The target was a bacterial protein containing a GST N-terminal domain. The site lay mostly on the helices and loops near its C-terminus, and the binder was a 68-residue miniprotein with three helices.

Target sequence: MKLFGSYTSPYVRHCRIVLEMNRQDHQLIPVDFSASASQSPTKRVPYFEHDGVKLHDSAAIIRYLRSLAEQPFCEDPADFDLFCMVSTAMDTEINLFLLERDGLAPEQSPYLQRQRDRIESILADLNQRELPSEGPYTDGQLRLACYLSWAQFRQRLDIHQWPALQQFLASLNNQPWFANTHPALS

Starting binder: SRPLTEREIQEAIERNGARLARALEQAGGYSDAQAADIVRRFKERFRSYADAKGPDMNEDALREFLGL

Co-folded model of the target and the binder:
């Protein structure tokens, strides 16, 4: 199995966690923007190859990896909704992060302001939820942990504002298999 | 951009290592040993990146490494 990605991507991190927890033999192939732009129609990481199967989205990759391990992927509709809602926040945050690097502040556009409001609305809803303090974790919960860890690393959120999310993230950080995939490590 | 000096590179490593250490503490859940290991490995990766860039280790390369 070949996983193409960057060590700093929260999407790639989620795939790596599944691979490592299942002890699935794989090669992580670091790629830059030039490689992803030429090797995948999405021009993003992760993309993946195994026995003639080519996949271009972390959700598709994780579903495939779970299938190979005879494990469910987001079988509970509430877990899949969590997975999708966190993916929405994560995509929105990454886009705002990249736009700000190009000098485009959210305050300059009603559209960009709505994007920021979307992220805060999702975080506020998730912070009101009863979140686990120990494993096993679902893929919706793993997606949330990867997002929160990345957003904190990139200074996109103040985790002290979100006590339930902070407690949840701390429970993941206590796990070596999560801590060893921290975005700073690569 | 001009190449960063060795002193500038080392100062960036220490500054960003200290920033990471504070971020890990604020997140919570890490043991002291885990947090120290993460910071040490980050600094090593930063140094390896800077060495690989050599004369191309400028402000743009620094921003690229940090994801800024």
């Amino acid at each position: 199995m070949k996983l193409f990605g960057s060590y700093t991507s929260p999407y790639v991190r989620h795939c790596r966690i599944v691979l490592e927890m299942n002890r699935q033999d794989h090669q992580l192939i670091p790629v830059d923007f030039s490689a992803s732009a030429s090797q995948s129609p999405t021009k993003r990481v992760p993309y993946f190859e195994h026995d003639g199967v080519k996949l271009h989205d972390s959700a598709a990759i994780i579903r495939y990896l779970r299938s190979l391990a005879e494990q469910p992927f987001c079988e509970d509709p509430a877990d899949f909704d969590l997975f999708c809602m966190v993916s929405t926040a994560m995509d929105t945050e990454i886009n705002l992060f990249l736009l700000e690097r190009d000098g485009l502040a959210p305050e300059q556009s009603p559209y960009l302001q709505r994007q920021r409001d979307r992220i805060e609305s999702i975080l506020a809803d998730l912070n009101q939820r009863e979140l686990p303090s120990e494993g096993p974790y679902t893929d919706g919960q793993l997606r949330l942990a990867c997002y929160l860890s990345w957003a904190q690393f990139r200074q996109r959120l103040d985790i002290h504002q979100w006590p339930a999310l902070q407690q949840f993230l701390a429970s993941l950080n206590n796990q070596p298999w999560f801590a060893n995939t921290h975005p700073a490590l690569s | 951009s001009r190449p960063l000096t060795e002193r500038e590179i080392q100062e960036a490593i220490e500054r960003n290592g200290a920033r990471l250490a504070r971020a890990l503490e604020q997140a919570g859940g890490y043991s002291d040993a885990q947090a120290a290991d993460i910071v040490r490995r980050f600094k090593e990766r930063f140094r390896s990146y800077a060495d690989a860039k050599g004369p191309d280790m400028n402000e743009d390369a620094l921003r690229e490494f940090l994801g800024l």

Every structure and effect reported here was computed by prediction, not measured. At the start, binder L20 and L24 in helix 1 rested on target A184 and H182, while G28 and Y30 in the next loop hydrogen-bonded to target N173. Helix 2 covered the target's tail, A184 to S186, and the binder's C-terminal backbone reached target R101 and R154.

Consider R41->L, in helix 2. Predicted affinity was about the same as for the starting binder. Both side chains leaned on target L185, so leucine could apparently stand in for the hydrocarbon stem of arginine.

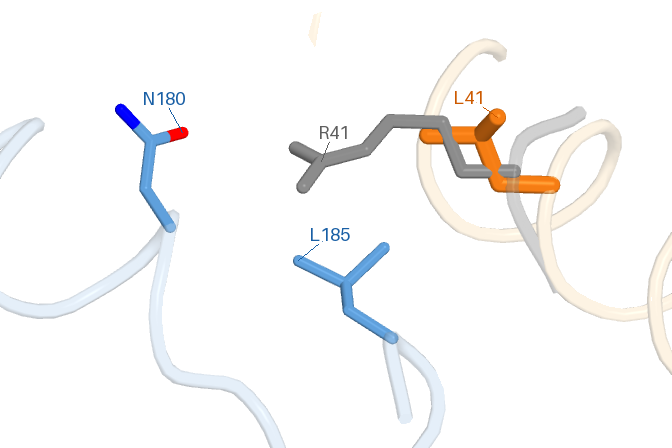
R41->L near target N180 and L185, with the old side chain gray, the new one orange and target residues blue. Here and below, any dashes link polar atoms that lie close in one sampled model; the text counts only contacts that most of the models share.

The sequence containing R45->H, also in helix 2, was predicted to bind far more loosely. Arginine had hydrogen-bonded to the backbone of target A184 and S186. Histidine probably lacked the reach, though the mutant could not be placed reliably enough to check.

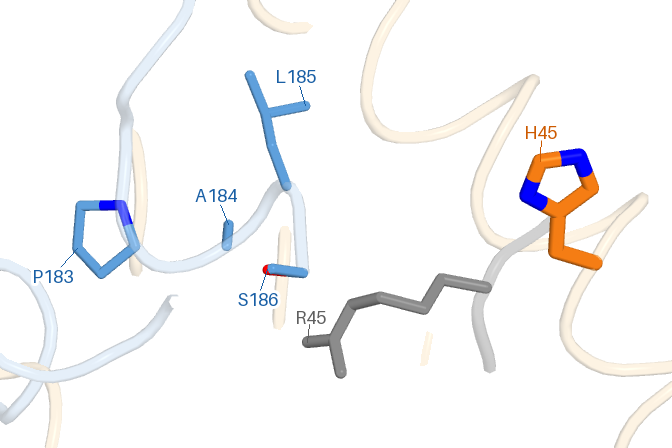
R45->H laid onto the earlier pose, beside target P183 to S186.

The Q34->M mutant performed better than the starting binder in the prediction. Glutamine in helix 2 had only skimmed the target, whereas methionine settled against target A179, a plausible partner for a flexible nonpolar chain. Binder R41 also gained a hydrogen bond to target N180, while binder Q26 left target H160. This became the parent sequence, meaning the best so far and the base for further swaps.

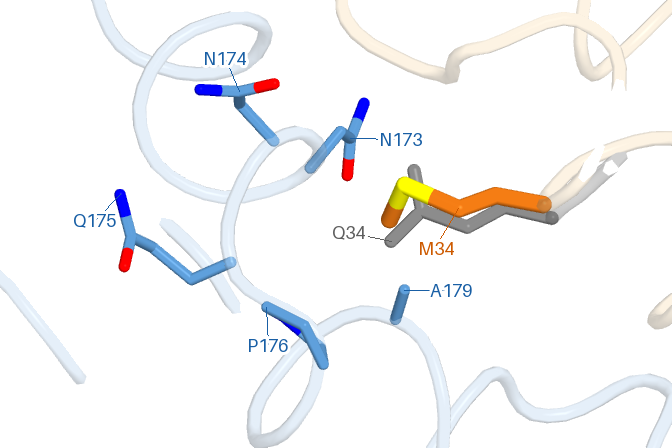
Q34->M with target N173 to P176 and A179.

Take D32->E, early in helix 2. Modelled affinity hardly moved. Neither acid held a lasting contact with the target, so the extra length presumably had nothing to act on.

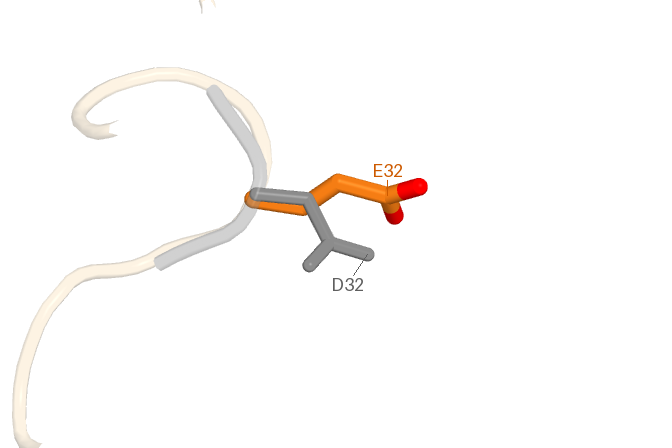
D32->E, with no target residue close enough to draw.

The sequence carrying A27->N, G67->Y and L68->Q was expected to bind more loosely. At the end of helix 1, N27 hydrogen-bonded to target Q152. In the binder's tail, Y67 lay against target F97 and R101, and the backbone at 68 traded target R101 for T8 and R154. These added contacts did not explain the decline.

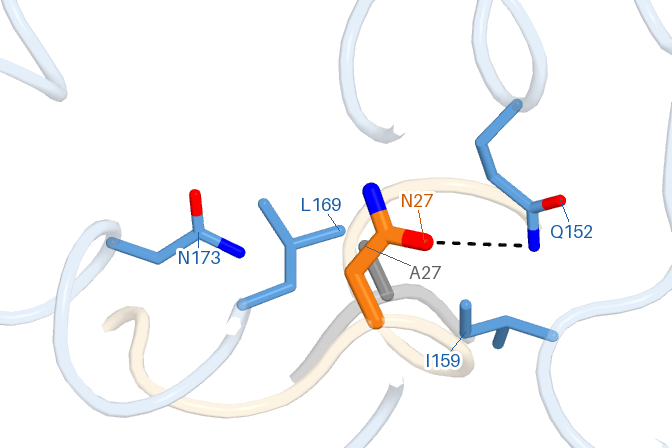
A27->N among target Q152, I159, L169 and N173.

A mutant combining E14->D, A23->L and Q26->E, all in helix 1, was predicted to outperform the parent sequence, and replaced it. Position 14 stayed off the interface. Where alanine had only brushed target Q152, L23 bonded to it through the backbone and set its side chain against target F153. The backbone of E26 bonded to target Q166. Leucine against an aromatic ring is an appealing explanation, but no swap was tested alone.

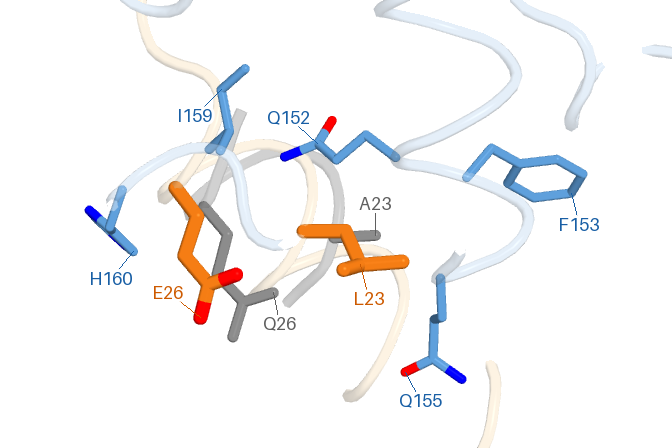
Q26->E and A23->L with target Q152, F153, Q155, I159 and H160.

Consider E26->S. Computed affinity fell sharply. The bond to target Q166 vanished and the binder shifted its pose. Serine has the same backbone groups, so the effect was probably indirect, perhaps through its weaker preference for a helix.

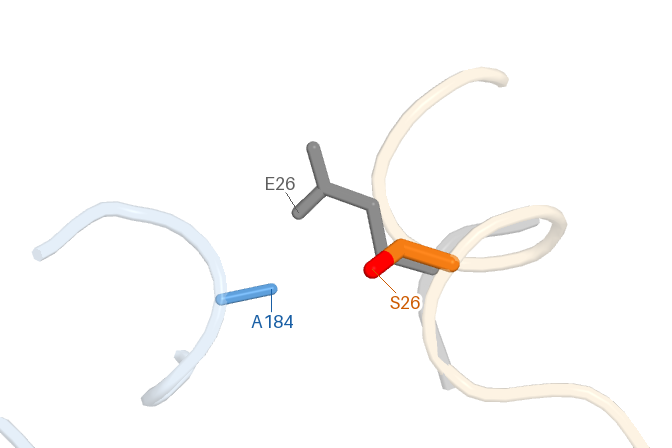
E26->S near target A184, with the old binder laid onto the new pose.

The sequence with E26->D was predicted to bind much more loosely. No dependable pose emerged to show the fate of the bond to target Q166. Aspartate kept the charge but is shorter and a poorer helix former, which suggested that charge alone was not enough.

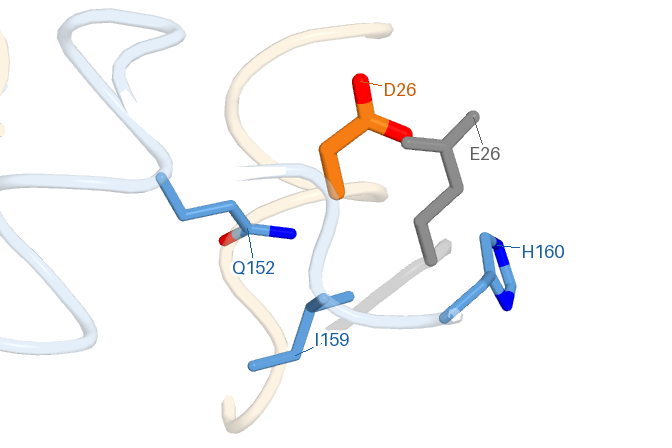
E26->D laid onto the earlier pose, near target Q152, I159 and H160.

The A27->Y mutant fared far worse than the parent sequence in the prediction. Alanine had sat lightly among target Q152, I159, L169 and N173. A tyrosine ring likely could not fit there, although the mutant's placement was uncertain.

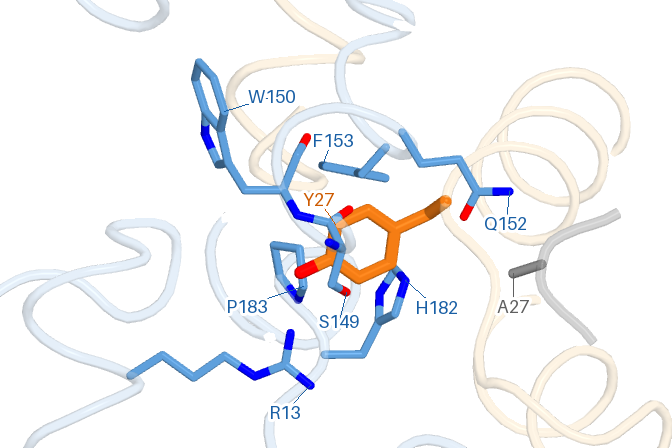
A27->Y laid onto the earlier pose, near target S149, W150, Q152, F153 and H182.

Take L20->V, E26->N and R45->Y together. Predicted affinity dropped steeply, and no convincing complex formed. In the parent sequence, L20 had touched target F153 and A184, E26 had bonded to target Q166, and R45 to the backbone of target S186. Other swaps at 26 and 45 had been costly alone, so valine's share could not be judged.

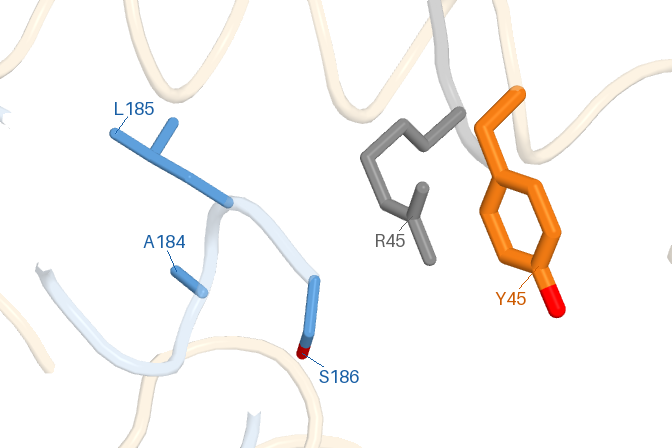
R45->Y laid onto the earlier pose, beside target A184, L185 and S186.

The sequence containing G29->Q and Y30->S in the loop after helix 1, plus G67->W in the tail, was modelled as binding far more loosely. Y30 had bonded to target N173 and covered both it and A179, whereas serine bonded only to target N174. Binder Q29 and A27 gained bonds to target N173 as binder G28 lost its own, and W67 met target F97. Losing the tyrosine ring and a flexible glycine may have outweighed the gains.

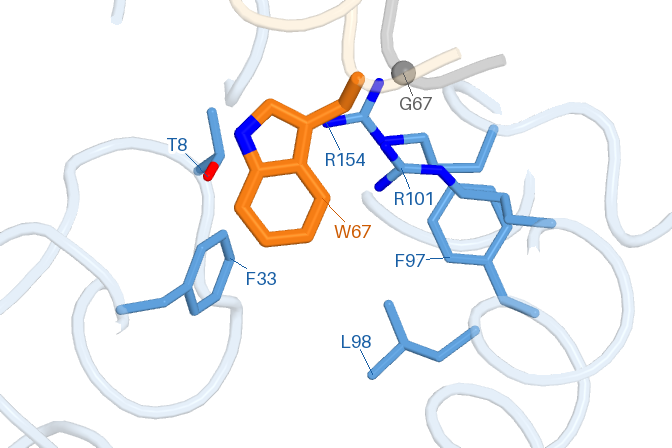
G67->W with target T8, F33, F97, L98, R101 and R154.

The R19->E mutant did better than the parent sequence in the prediction and was carried forward. Arginine in helix 1 had hardly reached target Q155, but glutamate, a good acceptor for an amide, hydrogen-bonded to it. Binder R22 and L23 also engaged Q155, and binder A27 settled against target Q152. Replacing a positive charge a turn from R22 with a negative one may have helped position that arginine.

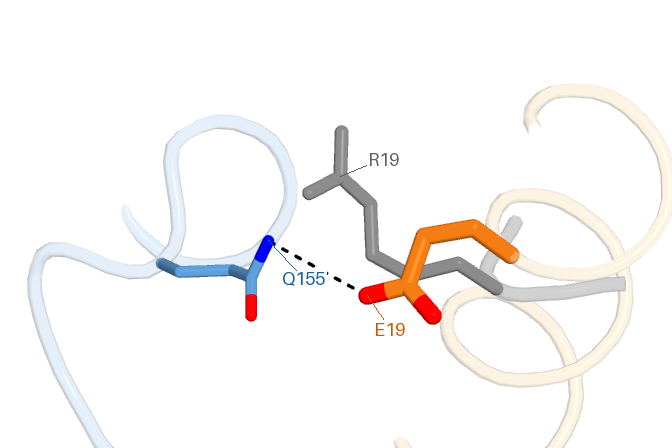
R19->E beside target Q155.

Consider A27->Q, R41->D and L68->Y. Expected affinity was greatly lowered. Q27 reached target S149, Q152 and L169, but binder R22 and L23 lost their holds on target Q155, and L23 its bond to Q152. D41 still touched target L185 but lacked the bond to N180, and Y68 stayed marginal. Extra bulk at 27 may have pried helix 1 away, though the swaps were not separated.

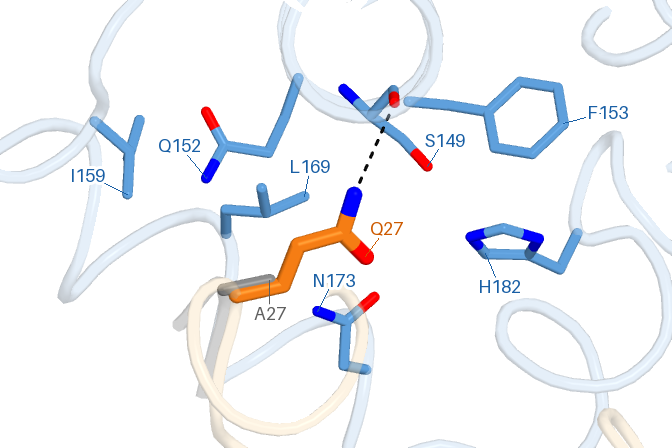
A27->Q among target S149, Q152, F153, I159 and L169.

The sequence with I38->L, in helix 2, was predicted to bind about as tightly as the parent sequence. Leucine kept the contact with target L185 and added A179, while binder M34 moved from target N174 to P176 and A179. This looked like an even exchange, and I38 stayed.

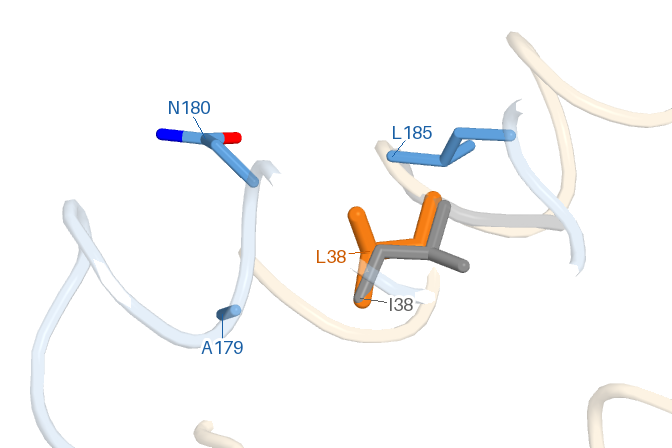
I38->L with target A179, N180 and L185.

The G67->Q mutant was computed to be on par with the parent sequence. Unlike glycine, glutamine lay along target R101 and hydrogen-bonded to it, and its backbone bonded to target R154. The cost of ordering a flexible tail may have cancelled the benefit.

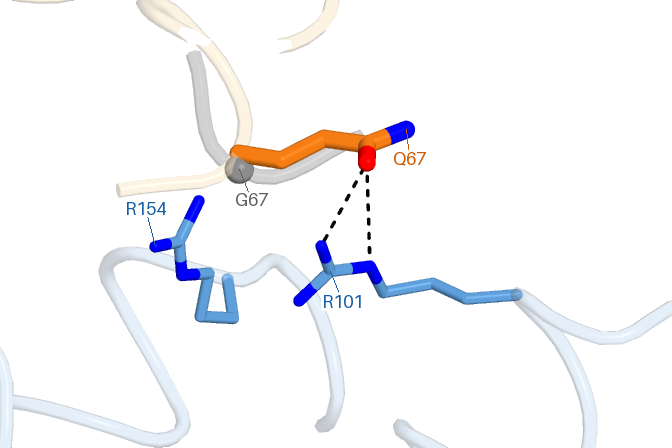
G67->Q beside target R101 and R154.

Take R41->G. Predicted affinity went down. The bond to target N180 and most of the contact with L185 disappeared, despite new contacts from binder G29, M34 and I38. Since leucine had been tolerated in the starting binder, the likely trouble was having no side chain to cover L185 or stabilize helix 2.

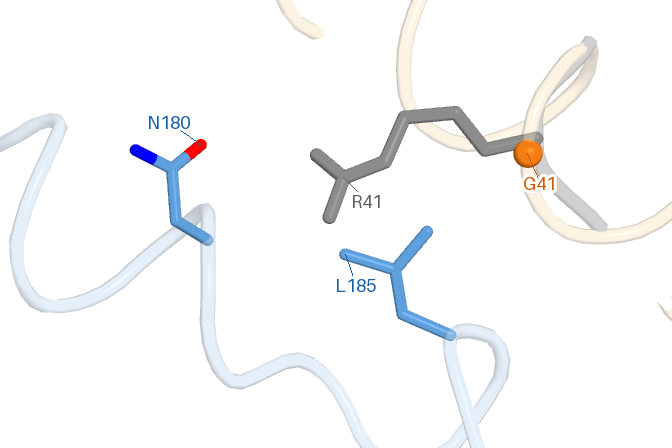
R41->G near target N180 and L185.

The sequence containing L68->I had essentially unchanged modelled affinity. Leucine had only grazed target R101, and isoleucine only grazed R101 and R154, so this terminal side chain seemed to contribute little.

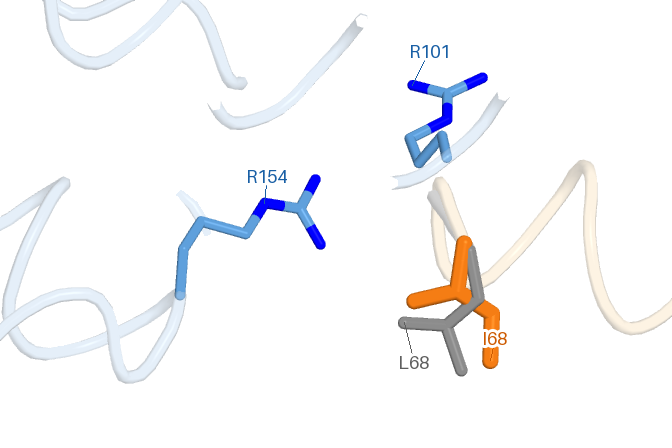
L68->I near target R101 and R154.

The mutant with L23->T, M34->I and G67->I performed far worse than the parent sequence in the prediction. T23 touched target Q152 but gave up F153 and Q155, and I34 lost target N174. Binder R22 and R41 lost their hydrogen bonds to the target, while I67 gained contact with target R101 and R154. Beta-branched residues at 23 and 34 may have suited both the helices and the interface poorly, but neither was isolated.

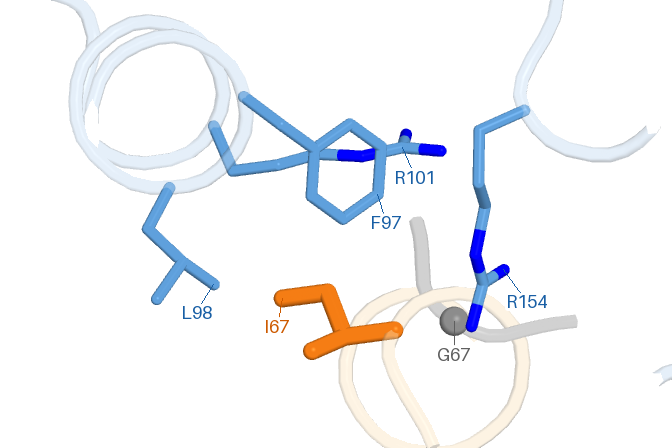
G67->I with target F97, L98, R101 and R154.

The best design overall carried E14->D, R19->E, A23->L, Q26->E and Q34->M. It ranked far above the start, with a confidently predicted interface.

Final binder: SRPLTEREIQEAIDRNGAELARLLEEAGGYSDAMAADIVRRFKERFRSYADAKGPDMNEDALREFLGL

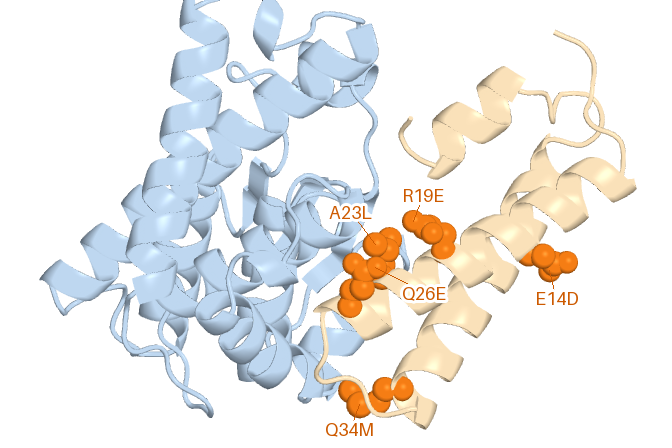
The final complex, with the target pale blue, the binder pale orange and side chains that differ from the start as orange spheres.

On binder helix 1, the predictions favored glutamate at 19 alongside R22 to bond with target Q155, and leucines at 20, 23 and 24 to cover target F153, H182 and A184. Position 26 did best with a long, helix-friendly glutamate, and 27 with a small alanine. In the loop, the favored designs kept G28 and Y30 against target N173.

On helix 2, the predictions favored methionine at 34, isoleucine or leucine at 38, and enough hydrocarbon at 41 to cover target L185. Binder F42 lay against target A184 but was never varied, and arginine at 45 reached the target's terminal backbone. The changes to avoid were short polar residues at 26, bulk at 27, glycine at 41 and loss of R45. Extra contacts from the binder's tail brought no predicted gain.